# Nanobody substitutions against a bacterial DUF4180 domain-containing protein

Target, a bacterial DUF4180 domain-containing protein: MEIIEHSLKGIKVAEVISNEIIIQNLEDAIDLMGNIYYQGFDKLILYQKNITADFFDLKTKLAGDILQKFAQYQLPLIIIGDFSIYSSKSLNDFIYESNQGRQVRFQSSLNEALNVL

Starting nanobody, numbered sequentially: QVQLVESGGGLVQPGGSLRLSCAASGFIGDLDIYGWYRQAPGKQRELVARFVLGIGTGYADSVKGRFTISGDNAKNTVYLQMNSLKPEDTAVYYCNAQKDSPNPPFGEDGYWGQGTQVTVSS

The predicted pose of the binder on its target:
């Protein structure tokens, strides 16, 4: 796992780079969040491919649990991926509502993710 | 067809500086992200710096403050200025260029140069 630091307008953004699943469960998300927070980052960018598919199945409740932790620690999260591949109405509604706020956003490219800062 | 050609590598003493160049040619209009990677003997290739066209730059923690990536649009060239070089910076340095996408296979996609050797030794 590699972390690329982007510094934009005085804000430090961590982009996580990996060919592996980084987040498989809640404990993994807490560990990453702690590491990112300890290093002084203000925001975190993750790619969809580095997150377990169970996150995107709302019946597992994993997304709710993880995103609640990011909100509790006030660490904004941006997930980059192709979310048009999902047919679940509940997931699409969740993504739409999340994108109306500032705590978690779902974006389709690194350019877009960095522009929402 | 896109070609990337690195230059500027060599032997340098610890604390020294080098400037790497990556000249891009061919049809490059769709390429939005340029990066420098390095691979030391027996290790996996790692991302060192990124240049995101129209946005800015990003750095790995191991080189932050010492290395600077930049671009010259007129020459289709990306540079890596490496200062305060250490023996652990010894590696083959590769230029990469890729399209910004929702699921990029990091270190596996886009176009690669042939690499340029950087050796930091007394």

All structures and binding effects are predictions from modelled interfaces, not measurements.

## Trial 1: Ile55Leu/Pro104Leu

In the binder, CDR2 Ile55 rests against target Asn111 and Leu114, while CDR3 Pro104 contacts target Tyr47 and hydrogen-bonds through its backbone to Lys49. The double variant is predicted to be a much weaker binder than the starting parent sequence. No reliable complex emerges, and neither leucine can be blamed individually.

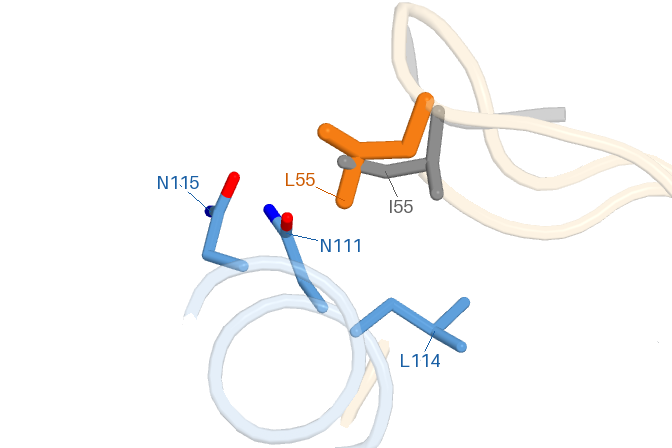
Ile55Leu near target Asn111, Leu114 and Asn115, with the old side chain gray, the new one orange and target residues blue. Throughout, dashed lines are the polar contacts of just the one model drawn; the discussion ignores those that don't recur across predictions.

## Trial 2: Pro105Gly/Asp109Tyr

In CDR3, Pro105 grazes target Asn19 and Lys49, and Asp109 has no consistent partner. The pair seems to enhance predicted affinity, and this variant becomes the parent sequence. Gly105 brushes target Ile17, Tyr109 makes no lasting contact, and binder Arg50 shifts its packing from target Ile4 to Glu15. A freer loop or the lost charge may help, but the effects are inseparable.

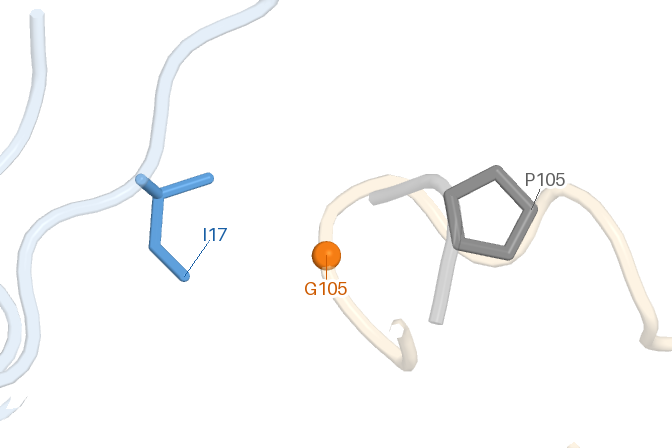
Pro105Gly near target Ile17, with the old binder superimposed on the new pose.

## Trial 3: Phe106Leu

CDR3 Phe106 lies against target Ile17, Ser18 and Asn19. All told, the variant is expected to bind about as well as the parent sequence, which is retained. Leucine keeps the Ile17 and Asn19 contacts. Binder Asn103 gains a hydrogen bond to target Lys49, while binder Arg50 leaves target Leu110. An aromatic ring appears dispensable here.

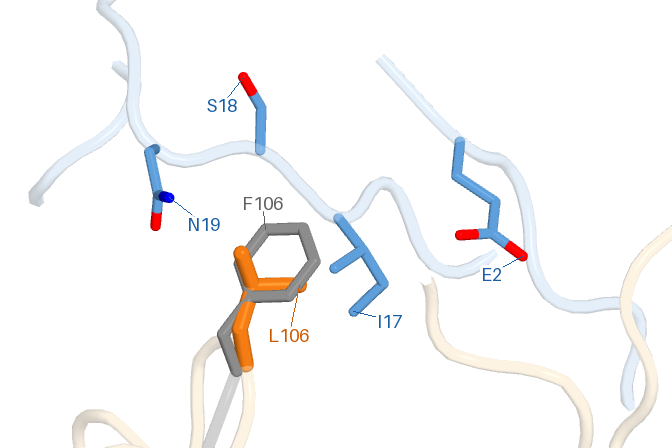
Phe106Leu with target Glu2, Ile17, Ser18 and Asn19.

## Trial 4: Gly58Ser/Ser101Asp/Pro102Leu

CDR2 Gly58 skims target Ile4, Glu5 and His6. In CDR3, Ser101 lightly touches target Ile80 and Ser108 through Leu110, and Pro102 sits against target Gly81 and Asp82. These substitutions should make binding far weaker, with no dependable pose predicted. Added bulk or negative charge near target Asp82 could be responsible.

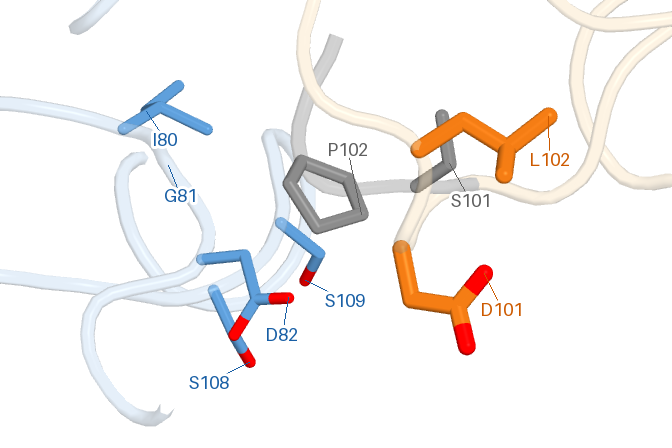
Pro102Leu and Ser101Asp with target Ile80, Gly81, Asp82, Ser108 and Ser109.

## Trial 5: Arg50Ser

CDR2 Arg50 forms a salt bridge with target Glu15 and also contacts Leu110. The variant is predicted to bind much less tightly than the parent sequence and finds no convincing pose. Serine has neither arginine's charge nor its reach, which suggests that this residue anchors the interface.

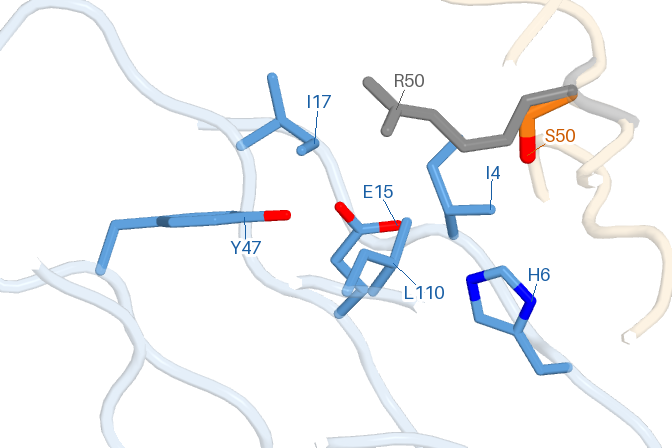
Arg50Ser, superimposed on the earlier pose, with target Ile4, His6, Glu15, Ile17, Tyr47 and Leu110.

## Trial 6: Pro104Asn

CDR3 Pro104 leans on target Tyr47. The asparagine variant is computed to be a stronger binder and becomes the parent sequence. Asn104 preserves the packing and adds a hydrogen bond to Tyr47. That bond may contribute, as may relief from proline's backbone constraint.

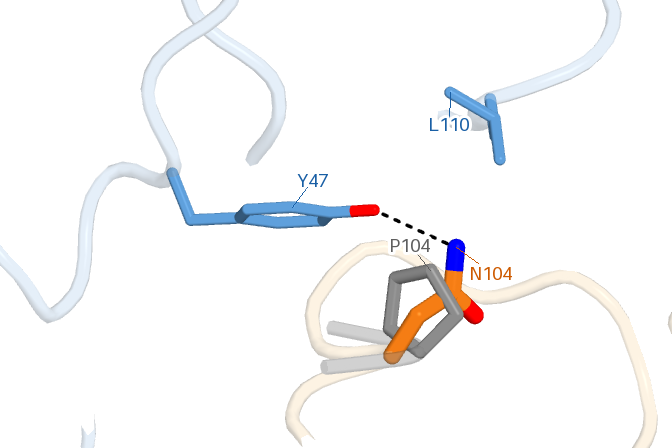
Pro104Asn with target Tyr47 and Leu110.

## Trial 7: Ser101Gly

CDR3 Ser101 makes only glancing contact with target Tyr47, Ile80, Ser108 and Ser109. Ser101Gly seems to diminish predicted affinity. Glycine loses the Tyr47 contact and keeps the others. So small a difference explains little, though glycine may loosen this version of the loop.

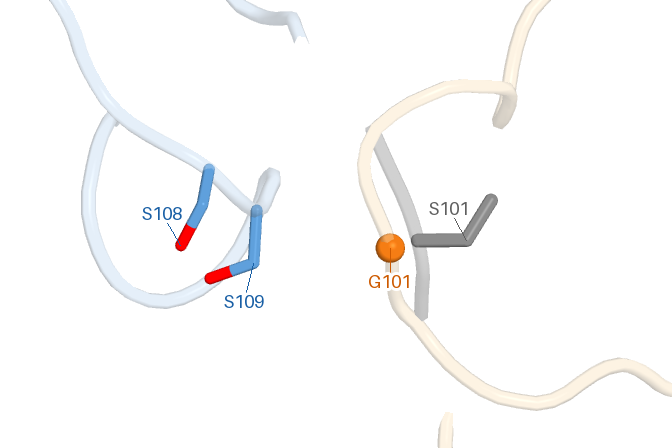
Ser101Gly with target Ser108 and Ser109.

## Trial 8: Asn103Asp

CDR3 Asn103 packs against target Lys49 and hydrogen-bonds to it. Overall, the variant binds more weakly in the model. Despite its complementary charge, Asp103 only grazes the lysine, so this loop may position the carboxylate poorly.

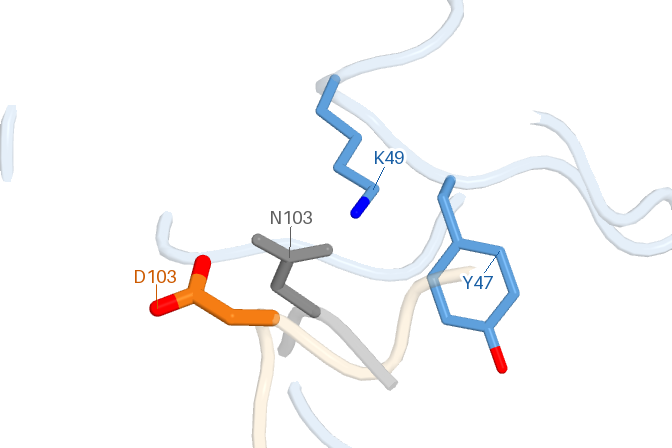
Asn103Asp with target Tyr47 and Lys49.

## Trial 9: Tyr59Trp

CDR2 Tyr59 shares a backbone-to-backbone hydrogen bond with Glu5 on a target strand. Introducing tryptophan is expected to make binding much weaker. The bond survives, so the contacts do not explain the loss. The larger ring may disturb the binder's own packing.

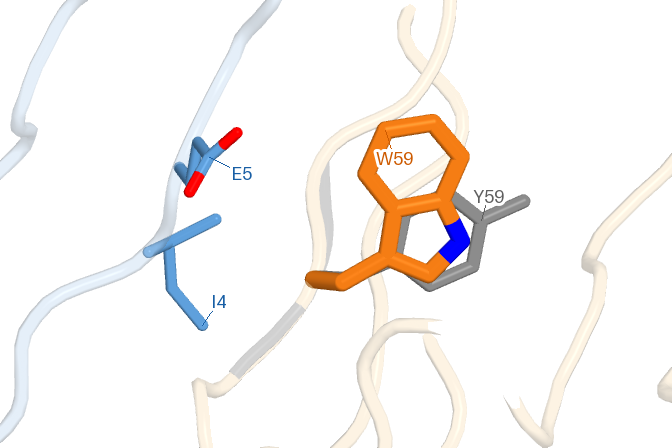
Tyr59Trp with target Ile4 and Glu5.

## Trial 10: Ile55Val/Asn103Asp

Binder Ile55 contacts target Leu8, Asn111 and Leu114, and binder Asn103 hydrogen-bonds to target Lys49. The variant is predicted to bind less tightly than the parent sequence. The shorter valine loses Leu8, while Asp103 makes a salt bridge and a backbone hydrogen bond with Lys49. Asn103Asp is also unfavorable alone, so valine's share is uncertain.

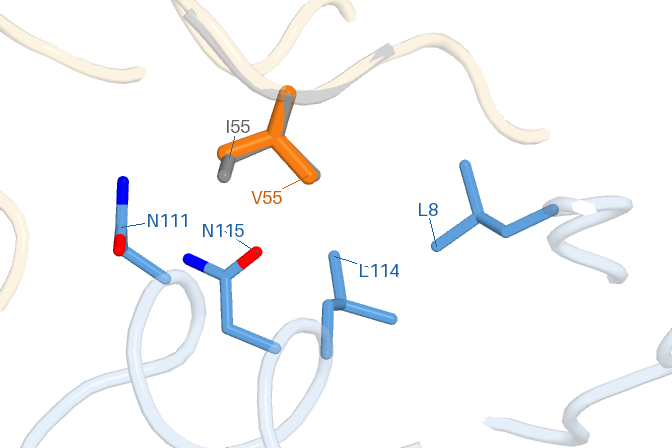
Ile55Val with target Leu8, Asn111, Leu114 and Asn115.

## Trial 11: Ile28Thr

CDR1 Ile28 has no persistent contact with the target. The threonine variant is modelled as a far weaker binder. Thr28 makes no lasting contact either, so any cause is probably indirect, perhaps lost hydrophobic support for the binder's loops.

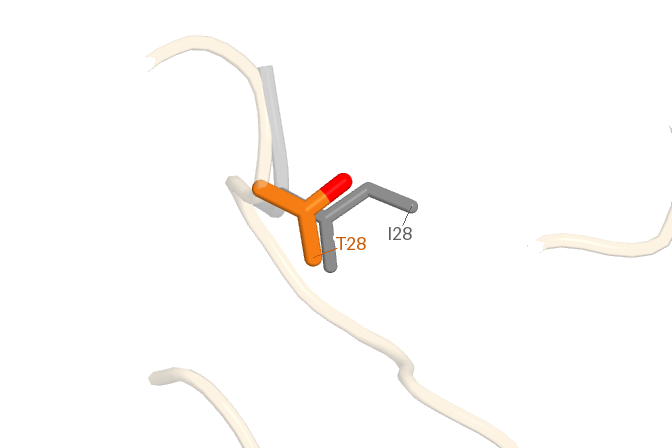
Ile28Thr, with no target residue close enough to be drawn.

## Trial 12: Asn103Phe

Binder Asn103 provides a polar partner for target Lys49. Asn103Phe seems to diminish predicted affinity sharply, and no credible pose remains. A bulky ring without side-chain hydrogen-bonding groups probably suits this charged site poorly.

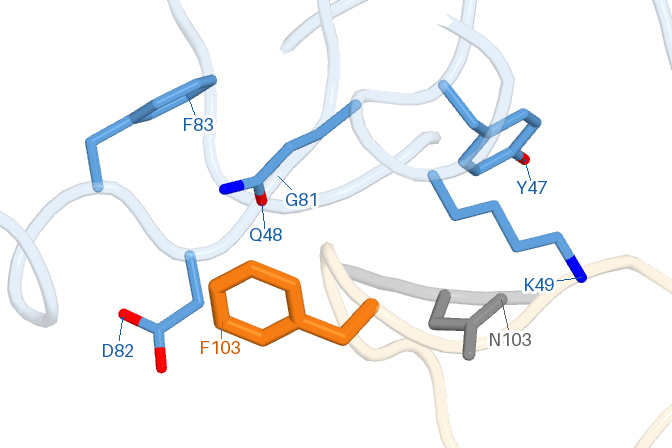
Asn103Phe, superimposed on the earlier pose, with target Tyr47 through Lys49 and Gly81 through Phe83.

## Trial 13: Glu108Tyr

CDR3 Glu108 lies at the fringe of target Asn19 and Lys49. On balance, the variant is expected to bind more weakly. Tyr108 brushes only Asn19, although binder Glu46, Phe106 and Gly107 gain contacts with target Glu2, Lys49 and Asn19, respectively. Lost electrostatic attraction to Lys49 may outweigh these gains.

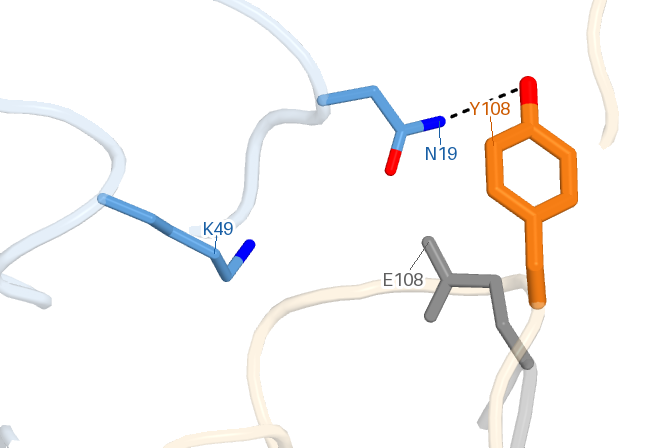
Glu108Tyr with target Asn19 and Lys49.

## Trial 14: Ile55His/Thr57Glu

In CDR2, Ile55 nestles against target Leu8, Asn111 and Leu114, while Thr57 skims target Glu5, His6 and Ser7. This pair should make predicted binding far weaker. His55 hydrogen-bonds to target Asn111 and Asn115 but loses Leu8, and binder Arg50 stops packing against target Glu15. The new bonds may not repay the lost hydrophobic contact, and Glu57 may be repelled by target Glu5.

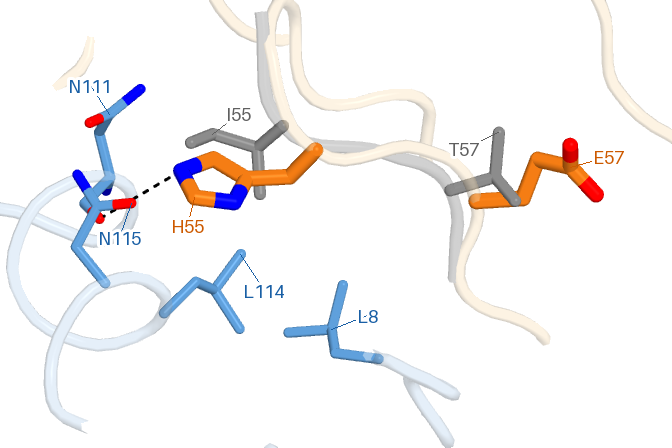
Ile55His/Thr57Glu with target Leu8, Asn111, Leu114 and Asn115.

## Trial 15: Ser101Gly/Asn103Asp/Asn104Ala

In CDR3, Ser101 lightly touches target Tyr47, Ile80, Ser108 and Ser109, while Asn103 and Asn104 hydrogen-bond to target Lys49 and Tyr47, respectively. The variant is predicted to bind more tightly than the parent sequence and replaces it.

Asp103 forms a salt bridge with Lys49, Ala104 packs against Tyr47 without the hydrogen bond, and Gly101 also grazes target Leu110. Binder Arg50 gains contacts with target Ile4 and His6, and binder Val52 with Leu110. Ser101Gly and Asn103Asp are each unfavorable alone, so the smaller residues may together let the loop settle differently. Asn104Ala is not tested separately and cannot take sole credit.

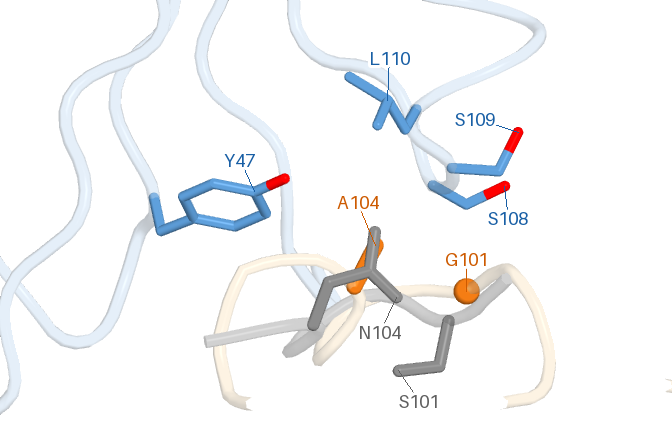
Ser101Gly and Asn104Ala with target Tyr47, Ser108, Ser109 and Leu110.

## Trial 16: Ile55His/Thr57Glu/Phe106Pro

Binder Ile55 and Thr57 retain their earlier partners, while Phe106 now rests on target Tyr47, Lys49 and Asn50. The triple variant is computed to be a much weaker binder. His55 contacts target Leu8 and Leu114, and Pro106 keeps only Lys49. Hydrogen bonds from binder Gly105 to target Tyr47 and from binder Tyr109 to target Lys49 disappear. Proline may distort CDR3, but the CDR2 pair is already costly without it.

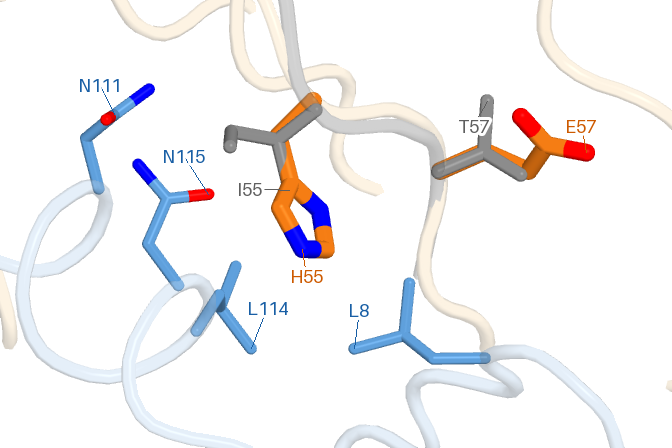
Ile55His and Thr57Glu with target Leu8, Asn111, Leu114 and Asn115.

## Trial 17: Ile33Lys/Thr57Ile/Gly105Leu

CDR1 Ile33 contacts target Leu110, CDR2 Thr57 skims target Glu5 through Ser7, and the backbone of CDR3 Gly105 hydrogen-bonds to target Tyr47. The combination seems to diminish predicted affinity greatly, leaving no trustworthy pose. A charge against Leu110 or crowding near Tyr47 could explain this, but no substitution is isolated.

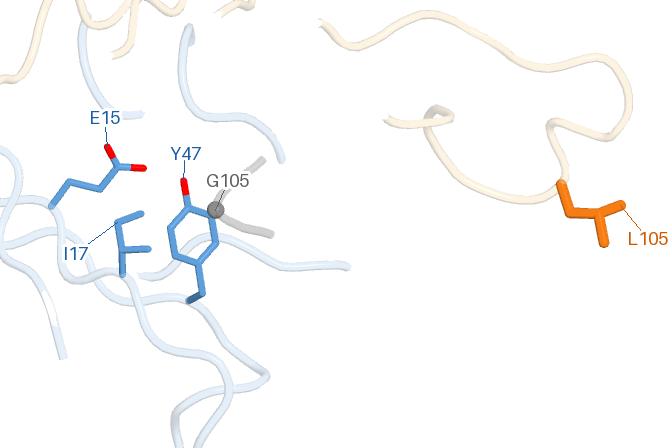
Gly105Leu, superimposed on the earlier pose, with target Glu15, Ile17 and Tyr47.

## Resulting design

The best design comes from trial 15 and carries Ser101Gly/Asn103Asp/Pro104Ala/Pro105Gly/Asp109Tyr, all in CDR3. It is predicted to bind far more strongly than the starting nanobody, with a confidently modelled interface.

Final sequence: QVQLVESGGGLVQPGGSLRLSCAASGFIGDLDIYGWYRQAPGKQRELVARFVLGIGTGYADSVKGRFTISGDNAKNTVYLQMNSLKPEDTAVYYCNAQKDGPDAGFGEYGYWGQGTQVTVSS

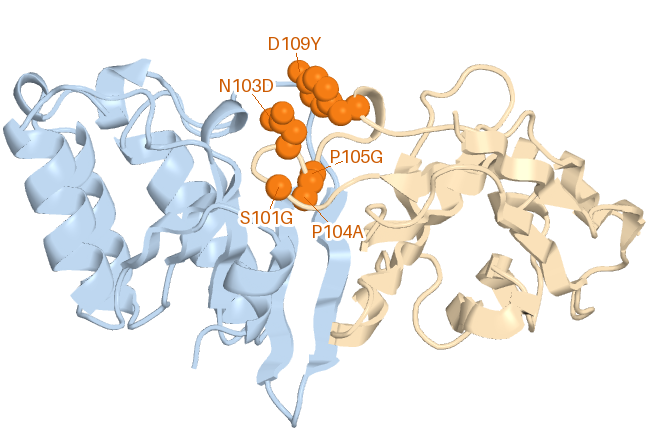
The final complex, with the target pale blue, the binder pale orange and side chains that differ from the start as orange spheres.

## What the predictions favor

The predictions favor a long, positive side chain at binder position 50, where arginine pairs with target Glu15. Hydrophobic Ile33, Val52 and Ile55 cover the target's Leu8, Leu110 and Leu114. Binder Leu47, Tyr59 and Lys64 hold the target strand at Glu2 through Glu5, while binder Asp100 bonds to the backbone of target Leu110 and Asn111.

In CDR3, the favored arrangement keeps Pro102 against target Gly81 and Asp82 and places small Ala104 and Gly105 beside target Tyr47. Binder Asp103 and Tyr109 supply polar partners for target Lys49, although aspartate is favored only in the loop carrying Gly101 and Ala104. Position 106 suits a sizeable hydrophobic residue.

The predictions argue against shortening binder Arg50, enlarging Tyr59, placing a bulky ring at position 103 or combining His55 with Glu57. They also favor retaining Ile28 and Glu108, which matter despite making little or no direct contact.